# Mutating a minibinder against a rhodanese-related sulfurtransferase

The target is a rhodanese-related sulfurtransferase from Anaerosporobacter.

Target sequence: MTFYGIKYNRMVGDIMCFETISAKALNTYMQSSSYILIDLRDYADYRRGHIPTARSIPYDDLMNNINQLDKGKKYILYCDRGSMSMLMSKELCTLGYSVINIYGGIHAYRGVLER

Starting binder sequence: QLKLAEGLAELAEEALENGEEVNEEQAAALAQQMKVAKKDMEKKSPGSQAYRKFKKVYDKLAKDPKFKKYFNQ

Predicted starting complex, target first:
């Protein structure tokens, strides 16, 4: 049945074509699938403490190289409070990437940080 | 530094025009980010032209039937 129909409510033309999750849900998502976690803050902030497994790709660097991400991968983005990651999520999903935004950013994260 | 408030206001204007395509979780997230940006601008540049432009979009979103519930706390 799923093969005959469009998989339930694909969001073609949706201005919010990315998913949004809370920081509390992050560990569940990281355990259930192969997500690449990206920290959009400046490298200095990343070095002071980042969410475990996160790669440092500052917002401007990613925006300047936006087509270099692998479209076969799934991404989770965060920044300090969620504004940059929301805007980047919009840009990436408009280009066809699979992305998830962490609303509230690292300020909403309550787990242990890596250095 | 990018003008994050300007980007949020543009997204909010799109959301106002395409409200049927914005789900509840996305609407709540957008409203929260607009509130954060408003506080930041009130603290740093309360009389600026940039703040006045942002505030107009903020007020439209806060009064819109679909989004207003996320602004009344």
């Amino acid at each position: 049945m799923t093969f005959y129909g469009i998989k339930y409510n694909r969001m073609v033309g949706d201005i919010m074509c990315f998913e949004t999750i809370s920081a509390k849900a992050l560990n569940t998502y990281m355990q259930s699938s192969s997500y690449i976690l990206i920290d959009l803050r400046d490298y200095a902030d990343y070095r002071r403490g980042h969410i475990p497994t996160a790669r440092s790709i500052p917002y401007d660097d990613l925006m300047n190289n936006i087509n270099q991400l692998d479209k076969g991968k799934k991404y989770i983005l965060y920044c300090d409070r969620g504004s940059m990651s929301m805007l980047m999520s919009k840009e990436l999903c408009t280009l066809g990437y699979s992305v998830i935004n962490i609303y509230g950013g690292i300020h909403a994260y309550r787990g242990v940080l890596e250095r | 530094q990018l003008k994050l408030a300007e980007g949020l206001a543009e997204l909010a204007e799109e959301a106002l025009e395409n409200g049927e395509e914005v789900n509840e979780e996305q609407a709540a997230a957008l409203a929260q980010q607009m509130k954060v940006a408003k506080k930041d601008m009130e603290k740093k540049s309360p009389g600026s032209q940039a703040y006045r432009k942002f505030k107009k979009v903020y007020d439209k979103l806060a009064k819109d039937p679909k989004f207003k519930k996320y602004f009344n706390q």

All structures and outcomes here are unverified predictions, computed rather than measured.

## Glycine at 20

Q: The binder's Glu20 sits in a loop, without steady target contact. Is glycine in place of Glu20 harmful or helpful?

A: Neither, the predictions suggest. Glycine makes no steady contact either, and the starting design remains the parent sequence.

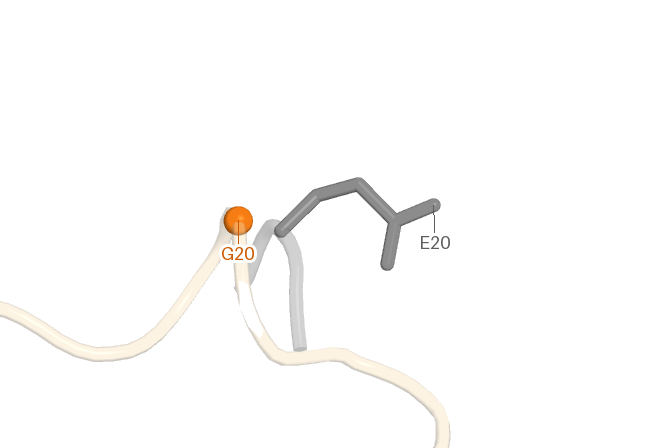
Glycine in place of Glu20, with the old side chain gray, the new residue orange and no target residue (blue in other close-ups) near enough to draw. Only one of the repeated predictions is pictured each time, with dashes for its possible hydrogen bonds; the description keeps to bonds found in a majority of the models.

## Asparagine at 14, methionine at 33

Q: The binder's Glu14, in helix 1, packs against target Ile15 and forms a salt bridge with target Lys90. Its Gln33, in helix 2, hydrogen-bonds to target Arg81 and Ser83 and touches Gly82, Ser83 and Met86. Should asparagine in place of Glu14, with methionine in place of Gln33, be avoided?

A: Yes, predicted binding drops, and the pair is discarded. The variant's position on the target is uncertain. Losing the salt bridge may matter, but neither mutation is tested alone.

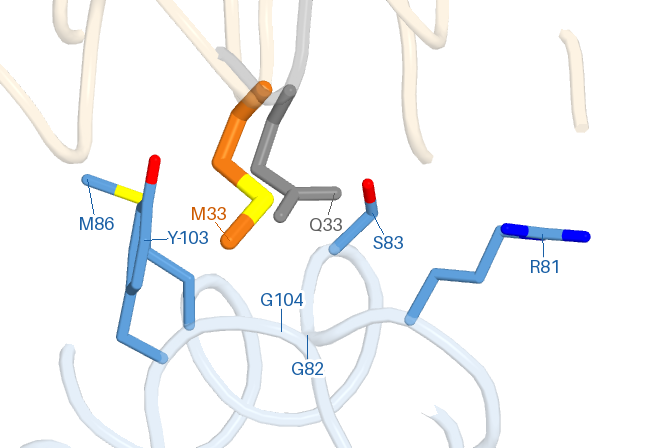
Methionine in place of Gln33, near target Arg81, Gly82, Ser83 and Met86.

## Proline at 15, histidine at 25

Q: The binder's Ala15 grazes target Ile15, and its Glu25 grazes target Thr20 and Ile21. How do proline in place of Ala15 and histidine in place of Glu25 affect complex formation?

A: It is predicted to be strongly disfavoured, so the parent sequence stays. No reliable binding arrangement emerges. Proline may disrupt helix 1, though histidine in helix 2 could contribute.

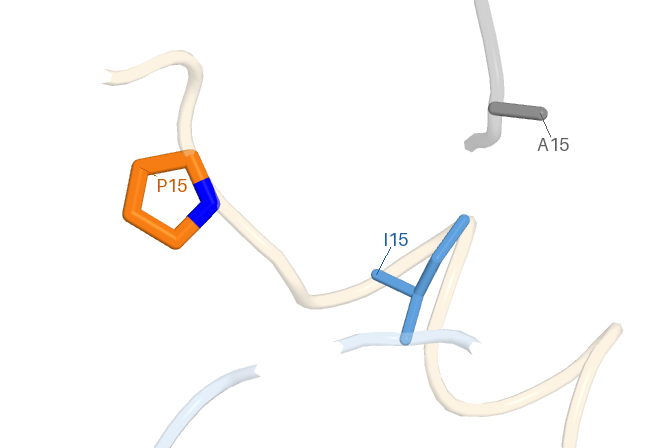
Proline in place of Ala15, overlaid on the parent sequence's pose beside target Ile15.

## Threonine at 48

Q: The binder's loop residue Ser48 has no lasting target contact. Is threonine in place of Ser48 harmful or helpful?

A: Apparently neither, in the model, and it is not kept. Threonine also stays off the target. Elsewhere, binder Glu21 no longer sits close to the like-charged target Asp14, without evident benefit.

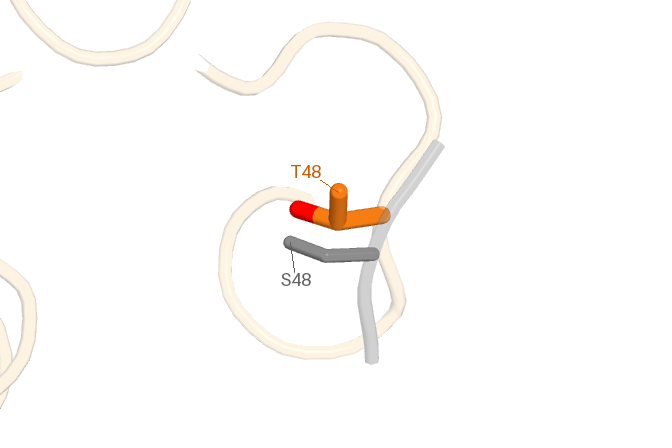
Threonine in place of Ser48, with no target residue close enough to draw.

## Asparagine at 26

Q: In helix 2, the binder's Gln26 rests on target Met16 and hydrogen-bonds to the backbone of target Phe18. Should asparagine in place of Gln26 be avoided?

A: No, it greatly boosts predicted binding, and this variant becomes the parent sequence. Asn26 packs against target Met16 and Phe18, hydrogen-bonds to both backbones, and adds a hydrogen bond to target Thr20. One carbon shorter, it probably holds its amide at a better distance from this stretch. Binder Gln33 loses its bond to target Ser83's side chain, evidently an affordable loss.

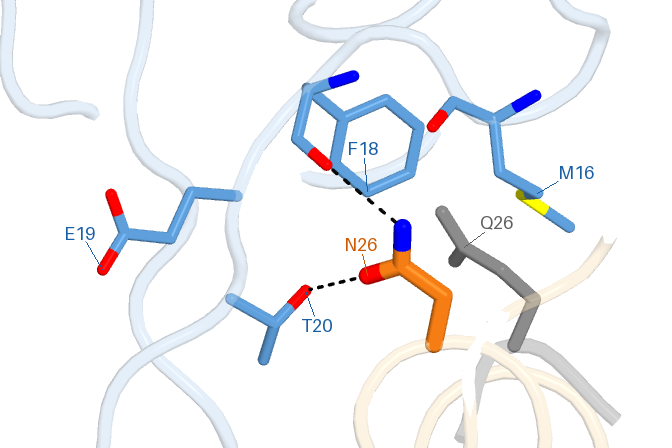
Asparagine in place of Gln26, beside target Met16, Phe18 and Thr20.

## Tyrosine at 7, tryptophan at 11, threonine at 33

Q: In helix 1, the binder's Gly7 brushes target Leu87, and its Leu11 lies against target Met16, Met86 and Lys90. Its Gln33 meets target residues 81–83 and Met86. What happens to complex formation with tyrosine in place of Gly7, tryptophan in place of Leu11 and threonine in place of Gln33?

A: It is predicted to be heavily disfavoured, and all three are dropped. The model cannot place this variant with confidence. Two large rings may crowd helix 1 off the target, but threonine's share is unknown.

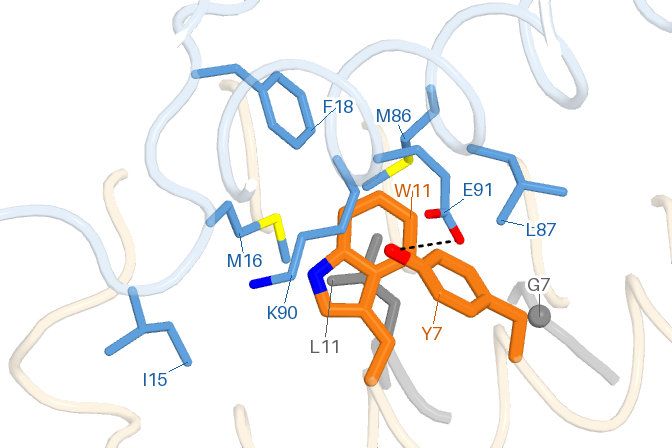
Tryptophan in place of Leu11 and tyrosine in place of Gly7, near target Met16, Met86, Leu87 and Lys90.

## Arginine at 21

Q: The binder's loop residue Glu21 only skims target Arg10 and Asp14. Is arginine in place of Glu21 harmful or helpful?

A: Neither, by prediction, so glutamate stays. Arg21 hydrogen-bonds to the backbone of target Gly13 and meets target Ile15 through packing and a backbone-to-backbone hydrogen bond. The contacts do not explain why nothing is gained.

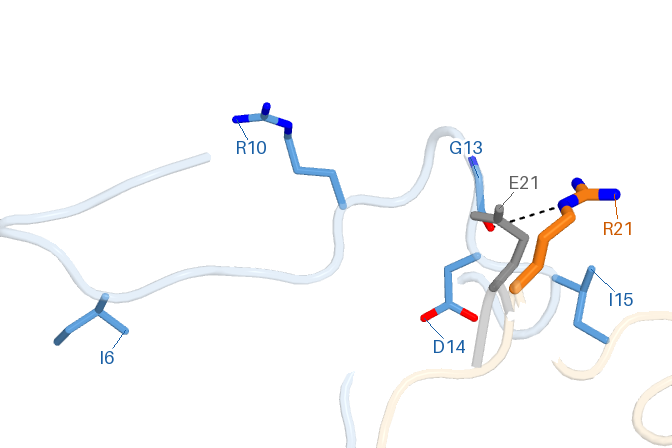
Arginine in place of Glu21, near target Gly13, Asp14 and Ile15.

## Methionine at 11

Q: The binder's Leu11 nestles against target Met16, Met86 and Lys90. Should methionine in place of Leu11 be avoided?

A: Not necessarily; it is predicted to be neutral, though it is not adopted. Met11 keeps those contacts and reaches target Leu87. Either flexible, nonpolar side chain seems to suit this greasy patch.

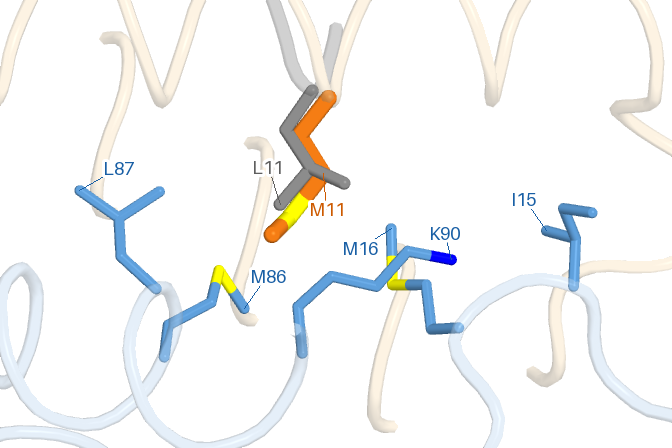
Methionine in place of Leu11, among target Met16, Met86, Leu87 and Lys90.

## Isoleucine at 4, phenylalanine at 22 and 30

Q: The binder's Leu4 touches target Met84, its Val22 target Ile15 and Met16, and its Leu30 target Met16 and Met86. Predict the outcome of isoleucine in place of Leu4 and phenylalanine in place of both Val22 and Leu30.

A: Complex formation is predicted to be strongly disfavoured, and the parent sequence stands. Each new residue keeps the same partners, but binder Asn26 stops packing against target Phe18. Added bulk around target Met16 may be responsible, though this variant cannot single out a mutation.

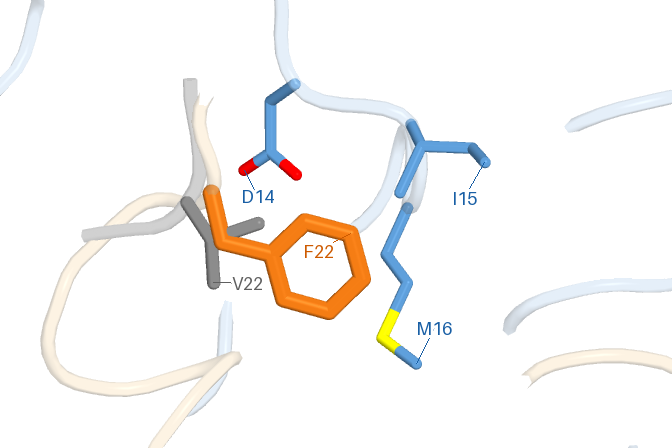
Phenylalanine in place of Val22, beside target Asp14, Ile15 and Met16.

## Isoleucine at 4, glycine at 14, arginine at 26

Q: The binder's Leu4 contacts target Met84, its Glu14 target Ile15 and Lys90, and its Asn26 target Met16, Phe18 and Thr20. Are isoleucine in place of Leu4, glycine in place of Glu14 and arginine in place of Asn26 harmful or helpful together?

A: Very harmful, the model suggests, and none is retained. Ile4 still touches target Met84, but Gly14 loses the salt bridge. Arg26 keeps the backbone hydrogen bonds while giving up the bond to target Thr20 and the packing against Phe18. These losses plausibly outweigh contacts gained elsewhere along helix 2.

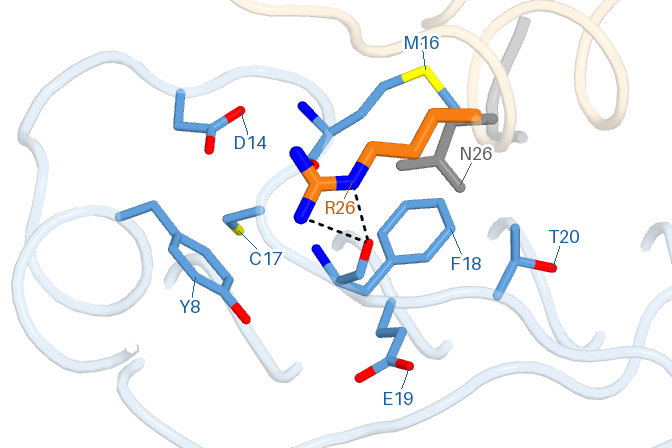
Arginine in place of Asn26, near target Met16, Phe18 and Thr20.

## Serine at 23, leucine at 33

Q: The binder's loop residue Asn23 has no steady partner. Its Gln33 hydrogen-bonds to the backbones of target Arg81 and Ser83 and packs against Gly82, Ser83 and Met86. Should serine in place of Asn23, with leucine in place of Gln33, be avoided?

A: No, predicted binding improves, making this the new parent sequence. Ser23 hydrogen-bonds to target Asp14, while Leu33 keeps the packing without the hydrogen bonds. A small hydroxyl suits an acidic partner and leucine suits a methionine neighbour, so either or both may help.

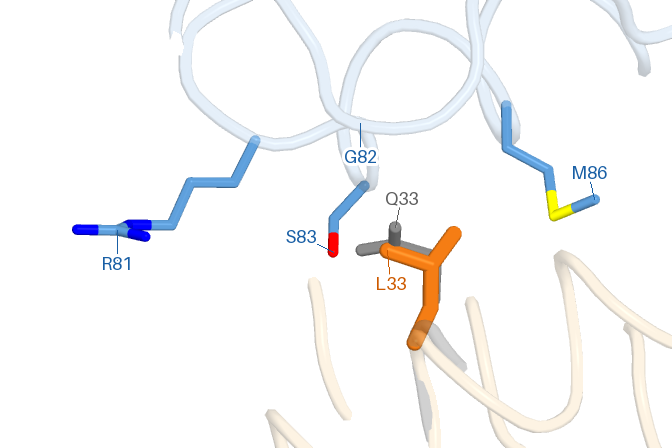
Leucine in place of Gln33, against target Gly82, Ser83 and Met86.

## Phenylalanine at 4, arginine at 33

Q: The binder's Leu4 rests on target Met84, and its Leu33 on target Gly82, Ser83 and Met86. How does complex formation fare with phenylalanine in place of Leu4 and arginine in place of Leu33?

A: It is predicted to suffer greatly, so both leucines stay. Phe4 additionally reaches target Tyr59 and Leu87, and binder Lys3 gains a salt bridge with target Asp60. Arg33 hydrogen-bonds to target Arg81's backbone and to Ser83, but leaves Met86. Positive charge beside Arg81 may be costly, although the ring could also be at fault.

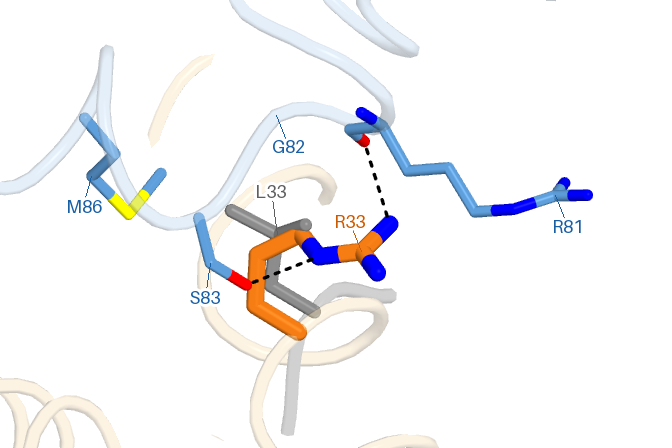
Arginine in place of Leu33, near target Arg81, Gly82, Ser83 and Met86.

## Glycine at 69

Q: The binder's Lys69, in helix 4, makes no regular target contact. Is glycine in place of Lys69 harmful or helpful?

A: Neither, as modelled, and lysine remains. Glycine also lacks a target partner, which probably explains the indifference.

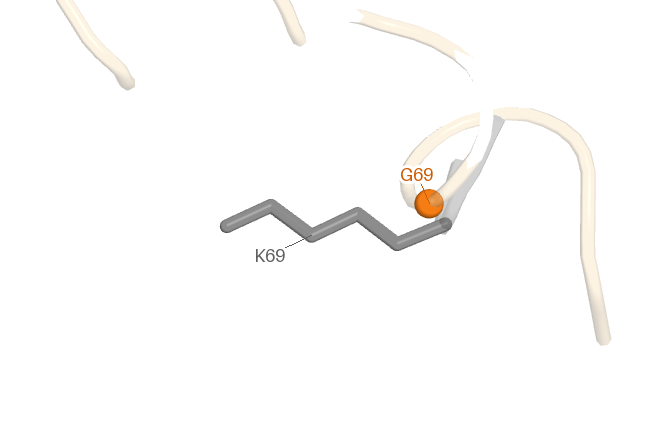
Glycine in place of Lys69, with no target residue near enough to show.

## Alanine at 68

Q: The binder's neighbouring Lys68 also lies outside the interface. Should alanine in place of Lys68 be avoided?

A: Not necessarily; predicted binding holds level, and the parent sequence is unchanged. Alanine suits a helix but gains no steady contact.

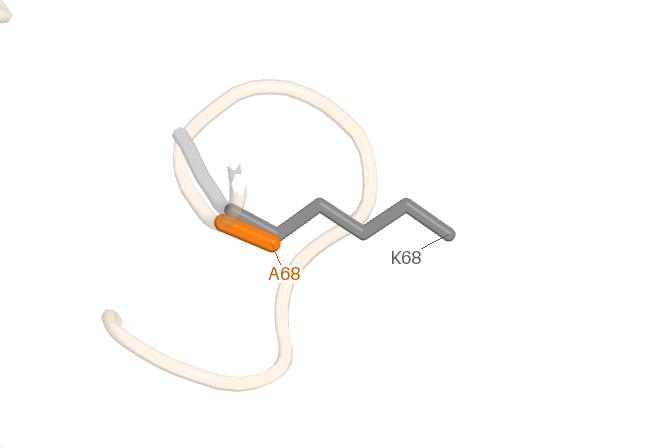
Alanine in place of Lys68, with no target residue within drawing range.

## Phenylalanine at 30

Q: In helix 2, the binder's Leu30 packs against target Met16 and Met86. Predict the outcome of phenylalanine in place of Leu30 alone.

A: Complex formation is predicted to be strongly disfavoured, so leucine stays. Phe30 touches the same methionines, so the contacts alone give no explanation. Its rigid ring probably fits the space poorly, which could also account for the earlier variant containing it.

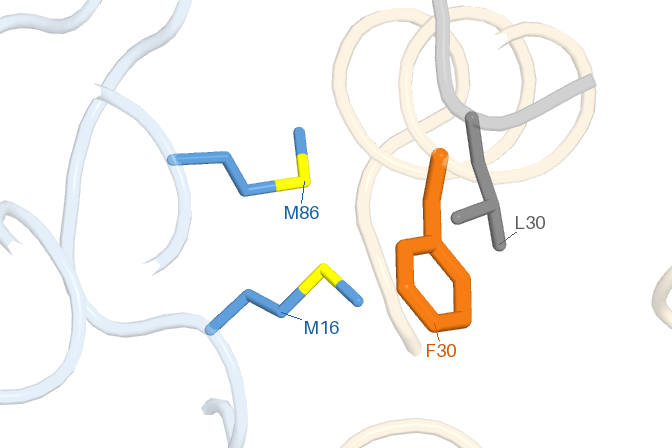
Phenylalanine in place of Leu30, beside target Met16 and Met86.

## Arginine at 3, aspartate at 17, isoleucine at 71

Q: The binder's Lys3 and Glu17, in helix 1, and Phe71, in helix 4, lack steady target contacts. Are arginine in place of Lys3, aspartate in place of Glu17 and isoleucine in place of Phe71 harmful or helpful?

A: Helpful, according to the prediction, and all three enter the parent sequence. Arg3 just reaches the oppositely charged target Asp60, Asp17 brushes target Phe3, and Ile71 stays clear. Such faint contacts neither explain the gain nor identify its source.

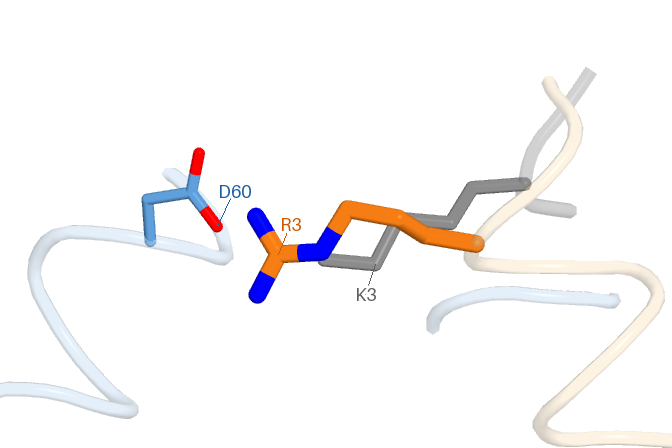
Arginine in place of Lys3, near target Asp60.

## Isoleucine at 4, arginine at 21

Q: The binder's Leu4 touches target Met84, and its Glu21 now packs against target Ile15, with a backbone-to-backbone hydrogen bond. Should isoleucine in place of Leu4, with arginine in place of Glu21, be avoided?

A: Not necessarily; the pair is computed to be neutral and is not carried forward. Ile4 adds target Tyr59 and Leu87, and Arg21 adds a bond to target Gly13's backbone. Isoleucine appears tolerated, suggesting that its companions caused the earlier setbacks.

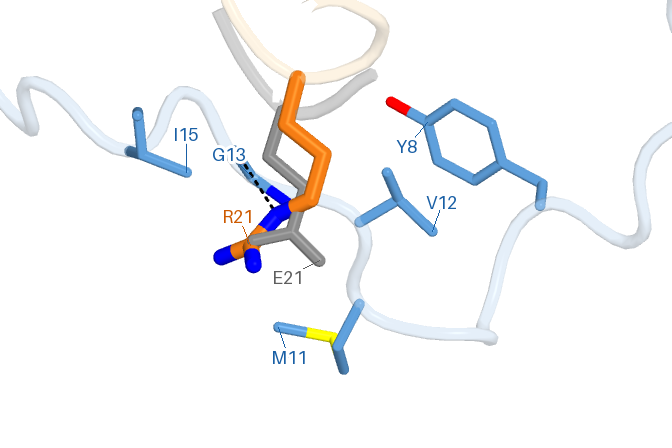
Arginine in place of Glu21, near target Met11, Gly13 and Ile15.

## Arginine at 21, glutamate at 28

Q: The binder's Glu21 lies against target Ile15, while its Ala28, in helix 2, has no steady partner. What do arginine in place of Glu21 and glutamate in place of Ala28 do to complex formation?

A: They are predicted to leave it essentially unaffected, and neither is kept. Glu28 only grazes target Tyr103. Arg21 preserves the Ile15 contacts, whose backbone hydrogen bond needs no particular side chain.

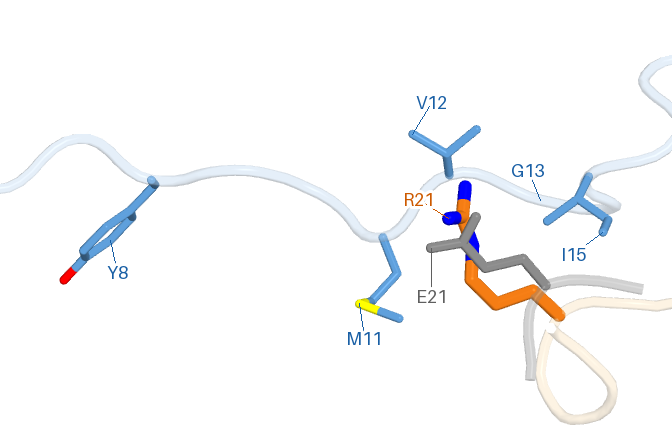
Arginine in place of Glu21, beside target Tyr8, Gly13 and Ile15.

## What this target wants from a binder

The best design carries Arg3, Asp17, Ser23, Asn26, Leu33 and Ile71. It has a confidently modelled interface and is predicted to bind far better than the starting design.

Final binder sequence: QLRLAEGLAELAEEALDNGEEVSEENAAALAQLMKVAKKDMEKKSPGSQAYRKFKKVYDKLAKDPKFKKYINQ

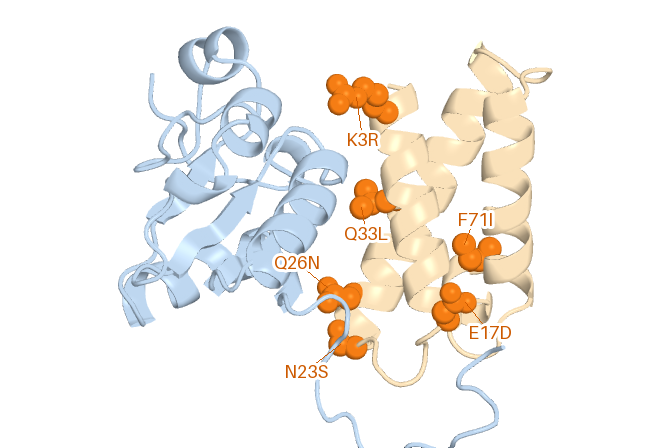
The final complex, with the target pale blue, the binder pale orange and side chains that differ from the start as orange spheres.

The predictions favour a nonpolar core of binder leucines at 4, 8, 11, 30 and 33, covering target Met16, Met84, Met86 and Leu87. Isoleucine seems acceptable at 4 and methionine at 11. Binder Ala29 and Gln32 rest against target Tyr103.

Around that core, they favour short polar side chains. Binder Asn26 gives the clearest gain from a single mutation, and in the final model hydrogen-bonds to target Asp14, Thr20 and the Phe18 backbone. Binder Ser23 also bonds to target Asp14, while the longer Glu14 pairs with target Lys90. Binder positions 20, 21, 48, 68 and 69 tolerate the mutations tried.

The predictions argue most directly against phenylalanine at binder position 30. Rings at 4, 7, 11 or 22, proline at 15, arginine at 26 or 33, and removal of Glu14 are also suspect, though tested only in combinations. Fit appears to matter more than simply adding contacts.